# Minibinder variants against gluconate 5-dehydrogenase

The target was gluconate 5-dehydrogenase from Bacillaceae.

Target sequence: MKSSLFDLSGCTALITGGGTGLGRIMAETLAEYGAEVAVCSRNIAHGLETAELITARYGRKAKAYSCNVAVEEEVIEVVQRVTEDFGPIHILINNSGTTWGEKVEEMPYEAWKKVMDVNLGGTFLMSKYVGRQMIQNRQGKIINIGSVAGIKAEAPDVLNAIGYSASKAGIHHFTKDLARKWGEYGINVNAIAPGFFESKMTRHVLSENQEKIIHKNPMKRLGDPDSLKGAVMLLASRASDHITGQIIAVDGGSSL

Starting binder: MTREEIYELLKEVHEESDDYGEFSKEVFLKVLKSKSGNVSEEQLELFDEVFEEFKKDFLNDKVE

In silico complex, binder last:
């Protein structure tokens, strides 16, 4: 039995990068608590799988859309299409992201631009166009996905992706600044900063790096992707109505 | 592994990260070693060549 505090019935959520990984988990979580869910991604195939799973498992309306969040015209179109299909967007999760691992002195400037355009630029563009309707409706929840890489600098043998780290730090400050500007409209803007989580692709190929990460982690383990559910539900629901401009690390304390 | 097999492996690793993918030579090399076991110097040279090709494709938006 779900508390009315966390009941998302009647809400529409848009999740960028919602077709795989943590994005899929967040989309499924919102649907579990009653939200109707739109997911977008550059490759629509993974989003279609997520939408089908949500409909089959929870009986909630879910649809997938193609969108490159770094392209303003595509953002304008996807926000319009989601609004036409679902009505007003109540919850936005800015989760699309990319990374480029390379020594700083060897990193191509084009790679830097791509990471910045997707991670920070995409967060800006989605917030801008979804936020226009949230302002008119005087309500909304925006959750930006940052990273502990935007909080704590890591040694090169743990993480060597300076564009990613800079973009995530930018997202953290963007979150604070947008919350300051949009609070008067009743819009909450917060971020989740995940630490290192298990993935099915990397769990055994990152074993030596994994040991370093686990050893440094105060809780002595990698994050379970389900560990994000609480933070997501807090920030997406009425439970966070007086919480804004906050960066919540979900990292077992690794950023301390 | 052949050149084509290495390229497809890089593509798989890239696609599993998220919808825009993760680009990290270190991660790609670790996955190659996991699939191949002991990796010869010849295989490392081939990996380097394929990685540079994949890198150019990624930057030019030719990797979906």
């Amino acid at each position: 039995m779900k508390s009315s505090l966390f009941d998302l019935s009647g809400c529409t959520a848009l999740i960028t990068g919602g077709g795989t990984g943590l994005g899929r988990i967040m989309a499924e979580t919102l649907a579990e608590y009653g939200a109707e869910v739109a997911v977008c991604s550059r490759n629509i195939a993974h989003g279609l799988e997520t939408a089908e799973l949500i409909t089959a498992r929870y009986g909630r309306k879910a649809k997938a859309y193609s969108c490159n969040v770094a392209v303003e015209e595509e953002v304008i179109e996807v926000v319009q299409r989601v609004t036409e299909d679902f009505g007003p967007i109540h919850i936005l999760i800015n989760n699309s992201g990319t990374t480029w691992g390379e020594k700083v002195e060897e990193m191509p400037y084009e790679a830097w631009k791509k990471v910045m355009d997707v991670n920070l630029g995409g967060t800006f563009l989605m917030s801008k166009y979804v936020g226009r309707q949230m302002i008119q409706n005087r309500q909304g929840k925006i959750i930006n996905i940052g990273s502990v890489a935007g909080i704590k600098a890591e040694a090169p043998d743990v993480l060597n992706a300076i564009g990613y780290s800079a973009s995530k730090a930018g997202i953290h400050h963007f979150t604070k600044d947008l919350a300051r500007k949009w609070g008067e409209y009743g819009i909450n803007v917060n971020a989740i900063a995940p630490g290192f989580f298990e993935s099915k692709m990397t769990r055994h190929v990152l074993s030596e790096n994994q040991e370093k990460i686990i050893h440094k982690n105060p809780m002595k383990r990698l994050g379970d992707p389900d560990s994000l559910k609480g933070a997501v539900m807090l920030l997406a629901s009425r439970a966070s109505d007086h919480i804004t401009g906050q960066i919540i690390a979900v990292d077992g304390g690794s950023s301390l | 592994m052949t050149r084509e097999e290495i390229y497809e492996l890089l593509k798989e690793v890239h696609e599993e990260s998220d919808d825009y993918g993760e680009f990290s030579k270190e991660v790609f090399l670790k996955v190659l070693k996991s699939k191949s076991g002991n990796v010869s110097e010849e295989q490392l040279e081939l990996f380097d060549e394929v990685f540079e090709e994949f890198k150019k494709d990624f930057l030019n938006d030719k990797v979906e």

All structures and changes in binding described here were computed, and none was measured at the bench.

## The binder's first helix and the loop after it

S24M replaced a loop serine of the binder that only grazed the target's Gly101. Swapped into the starting design, it made little difference to predicted binding, and the start remained the running best. The variant could not be placed reliably on the target, so the methionine's contacts were unknown.

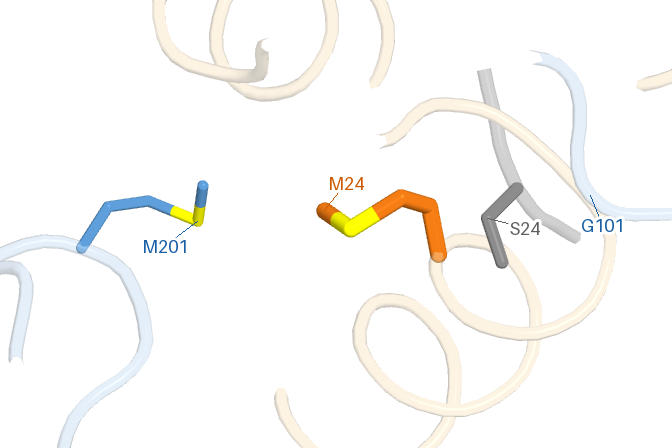
S24M overlaid on the earlier pose, with the old side chain in gray, the new one in orange and the target's Gly101 and Met201 in blue. Throughout, dashed lines are the polar contacts of just the one model drawn; the description keeps to bonds found in a majority of the models.

E16D shortened a first-helix glutamate that brushed the target's Met201. With it applied, predicted binding stayed flat, and it was not kept. The pose shifted, and the aspartate lay against target Lys200 and Met201, hydrogen-bonding to Ser199 and the Met201 backbone. The added contacts brought no evident benefit.

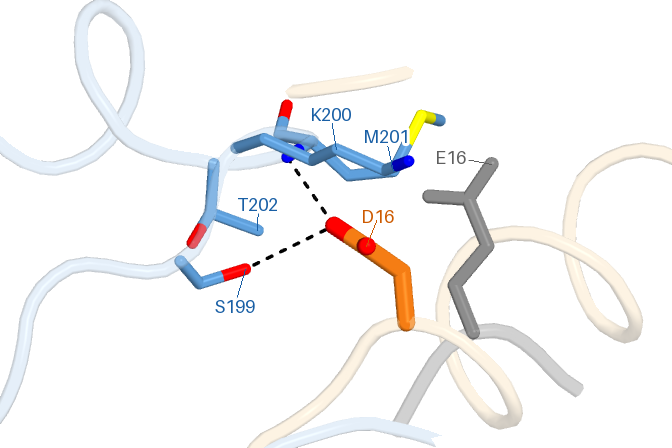
E16D beside the target's Ser199, Lys200, Met201 and Thr202.

D18H changed a first-helix aspartate in marginal contact with the target's Thr20. The modelled hold became tighter, and this variant became the running best. In a shifted pose, the histidine rested on target Gly97 and Thr98, and its backbone hydrogen-bonded to Tyr164. The binder's His14, Glu15 and Asp19 gained hydrogen bonds too, suggesting that removing the charge let the helix seat better.

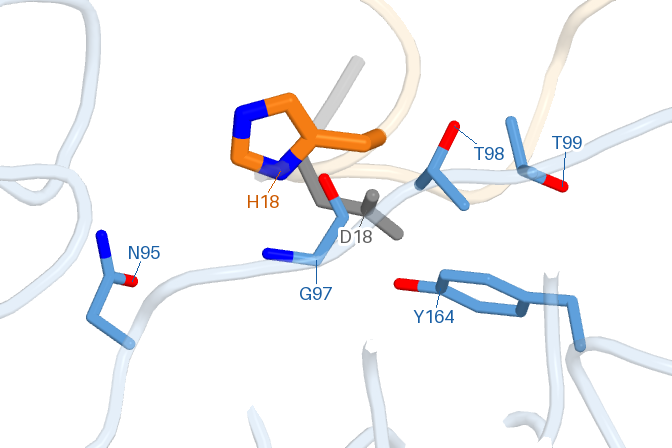
D18H with the old binder overlaid on the new pose, near the target's Asn95, Gly97, Thr98 and Tyr164.

S24L put leucine in place of the loop serine that skimmed the target's Gly101. Swapped into the running best, it severely impaired predicted binding and was dropped. No trustworthy pose emerged, so contacts could not explain the loss.

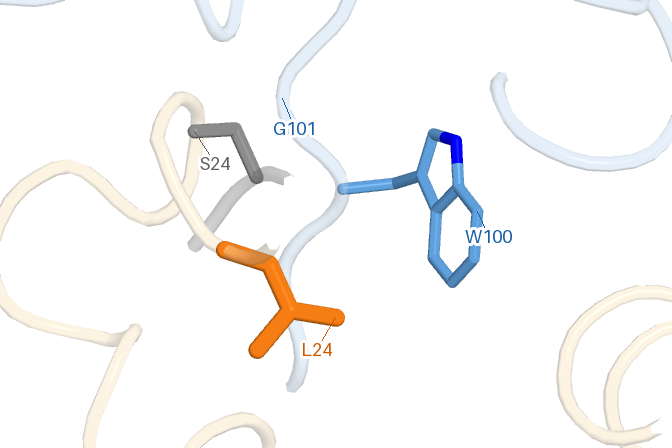
S24L overlaid on the earlier pose, beside the target's Trp100 and Gly101.

E12P replaced a first-helix glutamate that just reached the target's Met201. With it applied, predicted binding went down sharply, and the glutamate stayed. The variant's placement was uncertain, but proline lacks the amide hydrogen that a helix needs and may have distorted this one.

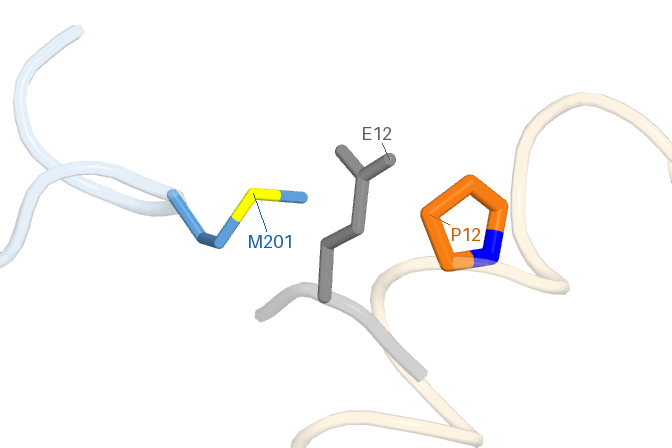
E12P near the target's Met201.

## The binder's third helix and tail

F58V cut back a third-helix phenylalanine that nestled against the target's Thr98, Trp100, Ala111 and Lys114. The computed hold was looser, and the mutation was set aside. Of those partners, valine reached only Trp100, and the binder's Lys55 lost its salt bridge to target Glu102. Valine was probably too small to cover the same surface.

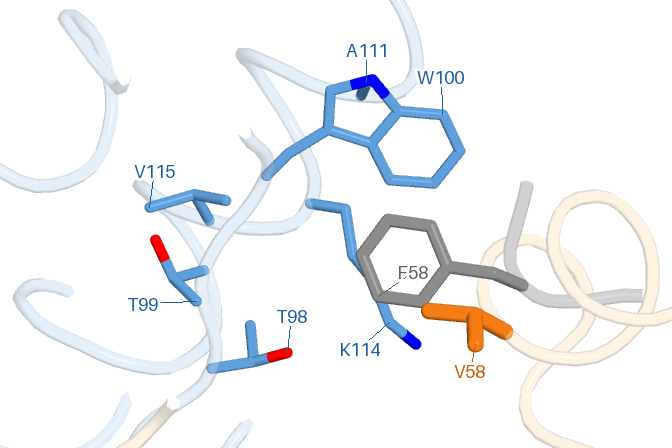
F58V among the target's Thr98, Trp100, Ala111 and Lys114.

E64K reversed the charge of the binder's terminal side chain, which lightly touched the target's Arg42 and Asn43. In the running best, it left predicted binding essentially unaltered and was not kept. The lysine found no stable partner, and the glutamate had presumably contributed little.

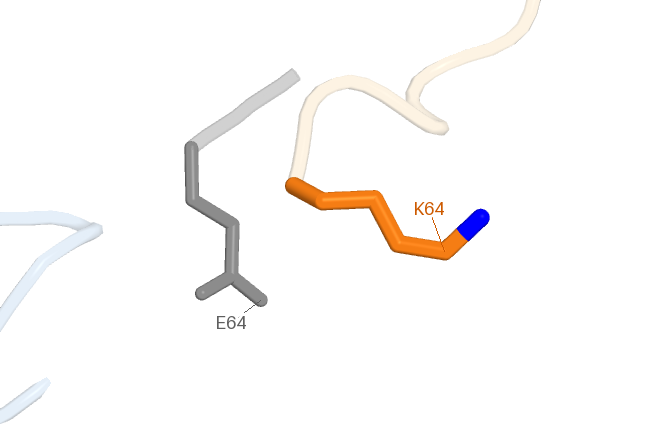
E64K with the old binder overlaid on the new pose and no target residue close enough to draw.

E64D shortened that same glutamate at the edge of target Arg42 and Asn43. With it applied, predicted binding went up, and it joined D18H in the running best. The aspartate lay against target Arg42 in a salt bridge, while its backbone hydrogen-bonded to Thr98 and Lys114. The backbone of binder Val63 also bonded to target Lys114, so the shorter acid seemed to anchor the tail against this basic patch.

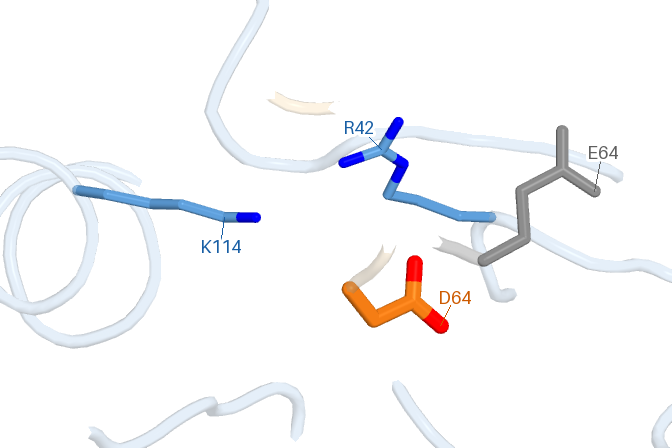
E64D with the old binder overlaid on the new pose, beside the target's Arg42 and Lys114.

K55E changed a third-helix lysine that lay along the target's Trp100 and Pro108 and formed a salt bridge with its Glu102. The modelled hold was neither tighter nor looser, and lysine stayed. The glutamate still touched Trp100 but sat close to the like charge of Glu102. That this was tolerated suggested the salt bridge mattered little.

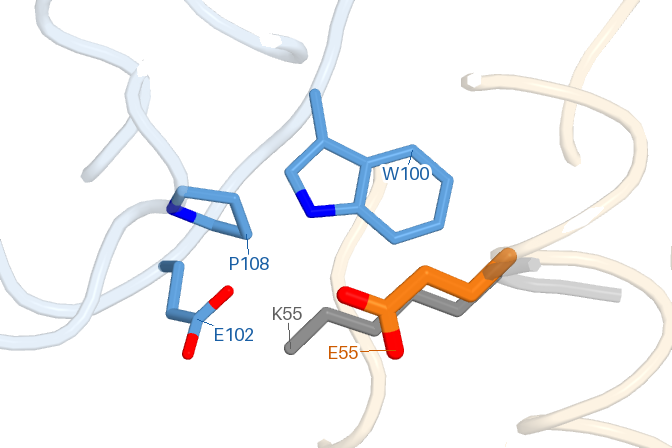
K55E beside the target's Trp100, Glu102 and Pro108.

## Around the target's Trp100 and Leu159

S24Y replaced the loop serine, which now sat against the target's Gly101. Swapped into the running best, it greatly weakened predicted binding and was dropped. The tyrosine contacted target Leu159 and Asn160 and hydrogen-bonded to their backbones, but the binder's Phe51 and Phe54 came away from target Trp100. Making room for the ring may have displaced the third helix.

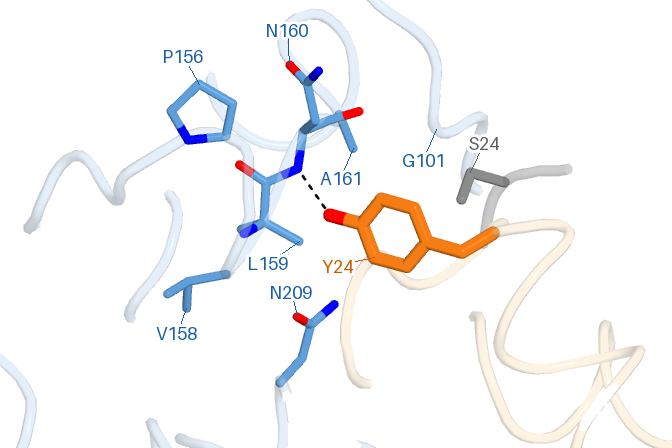
S24Y with the target's Gly101, Leu159 and Asn160 among the surrounding residues.

G21A added a methyl group to a loop glycine whose backbone hydrogen-bonded to the target's Thr99. With it applied, predicted binding fell, and glycine was retained. The alanine touched target Leu159 and Tyr164, but the bond to Thr99 was gone. The loop probably needed glycine's small size or backbone freedom to make that bond.

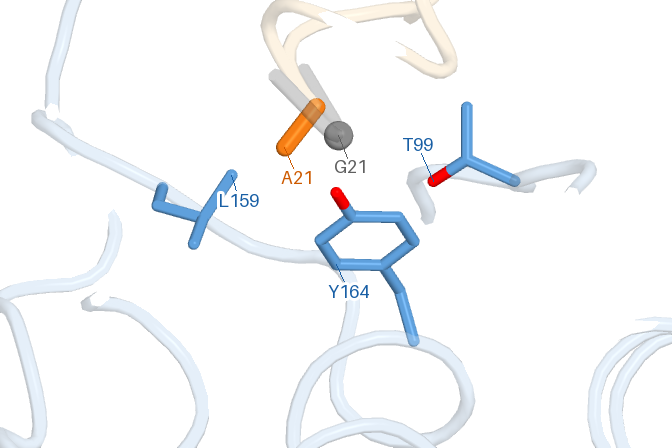
G21A near the target's Thr99, Leu159 and Tyr164.

F23Y added a hydroxyl to a loop phenylalanine that leaned on the target's Trp100 and shared a main-chain hydrogen bond with its Gly101. The computed hold was far looser, and the variant was discarded. Tyrosine touched both residues but lost the hydrogen bond, and binder His18 parted from target Thr98. There may have been no room for the hydroxyl without moving the loop.

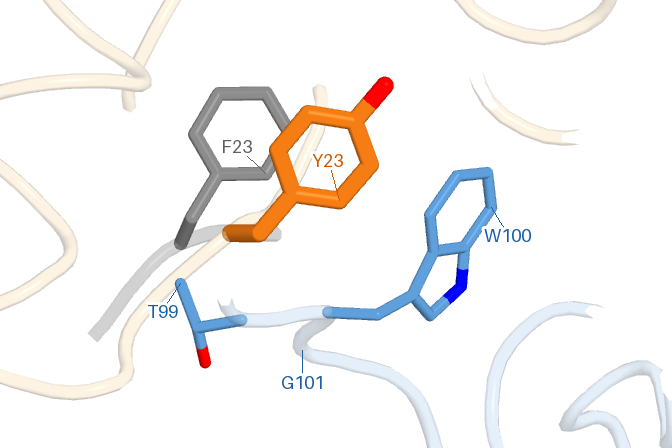
F23Y beside the target's Thr99, Trp100 and Gly101.

F58V came up again, now alongside E64D, where the phenylalanine contacted target Thr98, Trp100, Ala111 and Lys114 and its backbone hydrogen-bonded to Lys114. In this running best, it badly impaired predicted binding and was not kept. Valine held on to Trp100 and Lys114, including the backbone bond, but missed Thr98 and Ala111. The binder's His14 and His18 also lost hydrogen bonds, suggesting that the large ring helped seat the first helix as well.

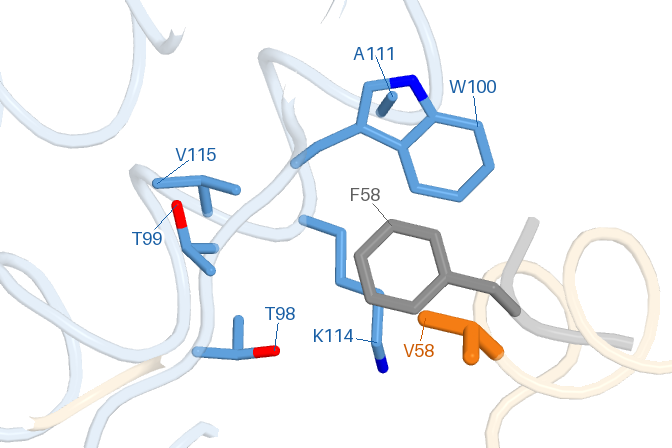
F58V with the target's Thr98, Trp100, Ala111, Lys114 and Val115.

E22V replaced a loop glutamate that rested on the target's Leu159. With it applied, predicted binding rose, and it was carried forward with D18H+E64D. Valine kept that contact and also reached target Phe196, Val205 and Leu206. This hydrophobic cluster probably suited a compact nonpolar side chain better than a carboxylate, which is costly to pull out of water.

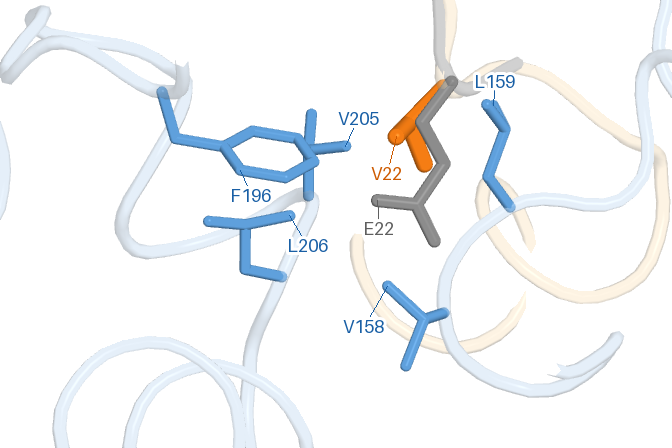
E22V among the target's Leu159, Phe196, Val205 and Leu206.

## The target's Gly97 loop and Val205 helix

H18V changed the first-helix histidine, which now lay on target Gly97, hydrogen-bonded to the backbones of Asn95 and Gly97, and bonded through its own backbone to Tyr164. The modelled hold was about the same, and histidine stayed. Valine sat against target Gly97 and Thr98 and kept the Tyr164 bond. The earlier gain here may therefore have owed more to an uncharged side chain that fitted than to the histidine ring's hydrogen bonds.

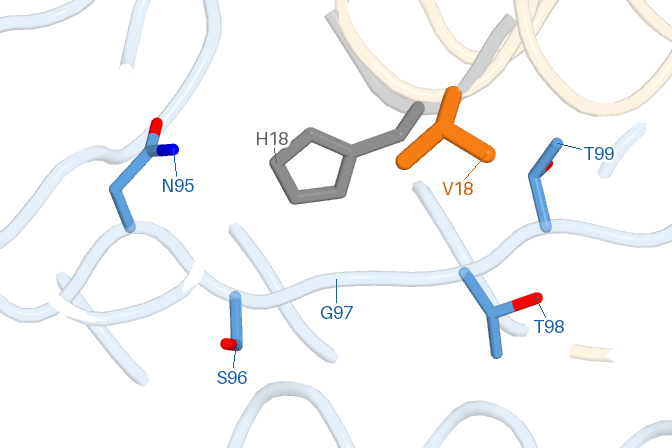
H18V alongside the target's Asn95, Gly97 and Thr98.

V31A trimmed a second-helix valine in contact with the target's His204 and Val205. Swapped into the running best, it weakened predicted binding and was dropped. Alanine reached only Val205, and the binder's Ser34 lost its hydrogen bond to target His204. The valine's bulk probably helped keep the binder and target helices together.

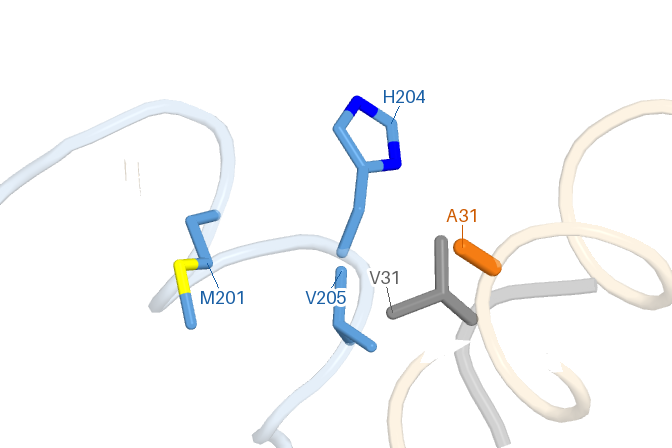
V31A near the target's Met201, His204 and Val205.

K55M removed the charge from the third-helix lysine that contacted target Trp100 and Pro108 and paired with Glu102. With it applied, predicted binding went down, and lysine was retained. Methionine touched only Trp100. Glutamate had given up the same contacts without penalty in an earlier running best, so those losses alone did not explain the result.

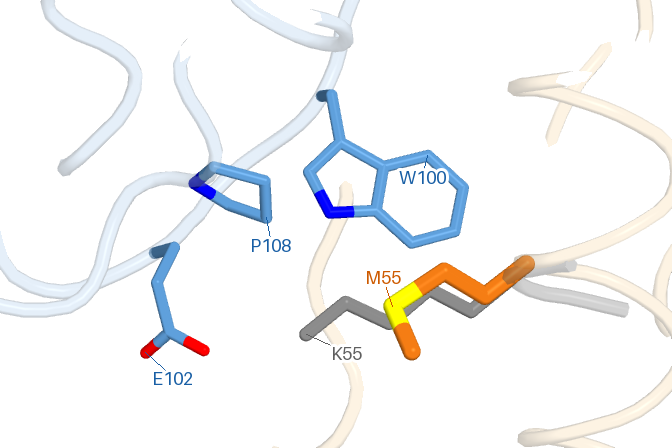
K55M beside the target's Trp100, Glu102 and Pro108.

F23M put a flexible side chain in place of the loop phenylalanine that lay on target Trp100 and bonded through its main chain to Gly101. The computed hold was much looser, and the mutation was not kept. Methionine preserved both interactions and also touched target Thr99, but binder Val13 left target Met201 and binder Val22 left target Leu159. Together with F23Y, this suggested that phenylalanine's exact shape helped position the rest of the interface.

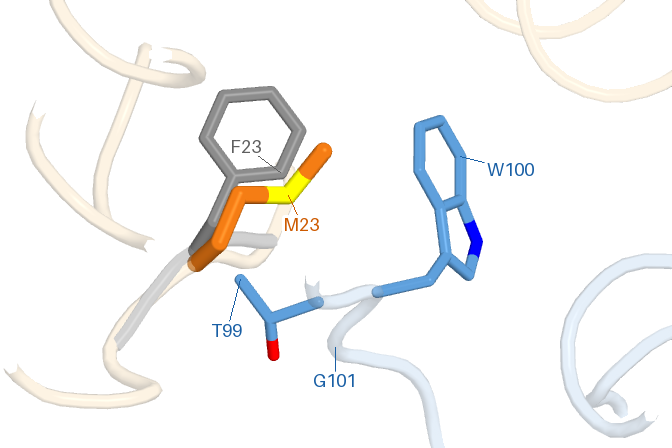
F23M beside the target's Thr99, Trp100 and Gly101.

## The whole interface

The best design overall was D18H+E22V+E64D. It was predicted to bind far better than the start, and its interface was modelled with confidence.

Final binder: MTREEIYELLKEVHEESHDYGVFSKEVFLKVLKSKSGNVSEEQLELFDEVFEEFKKDFLNDKVD

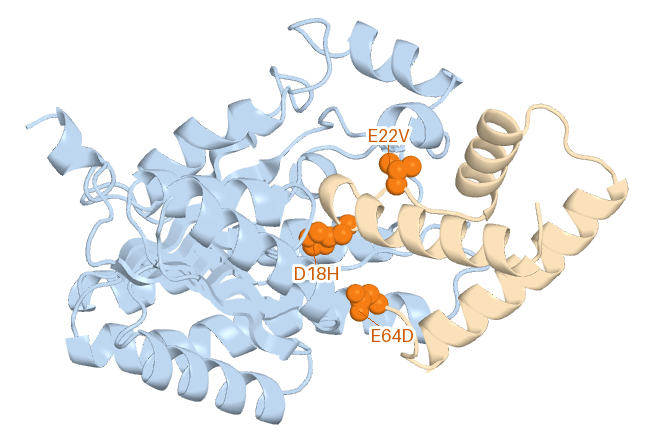
The final complex, with the target in pale blue, the binder in pale orange and the side chains that differ from the start as orange spheres.

The predictions favored a binder with phenylalanines at positions 23 and 58, both against the target's Trp100. They also favored valine over glutamate at binder position 22, facing the target's hydrophobic cluster, and valine over alanine at 31, beside target His204 and Val205. Binder position 18 did well with histidine or valine against target Gly97, and position 64 did best with aspartate paired to target Arg42. At binder position 55, lysine and glutamate fared alike, while methionine did worse.

The binder's loop was preferred with glycine at 21 and serine at 24, where methionine brought no gain and leucine or tyrosine cost a great deal. The predictions also argued against proline at position 12 in the first helix, against shrinking the binder's Val31 or Phe58, and against replacing its Phe23, even with a residue as similar as tyrosine.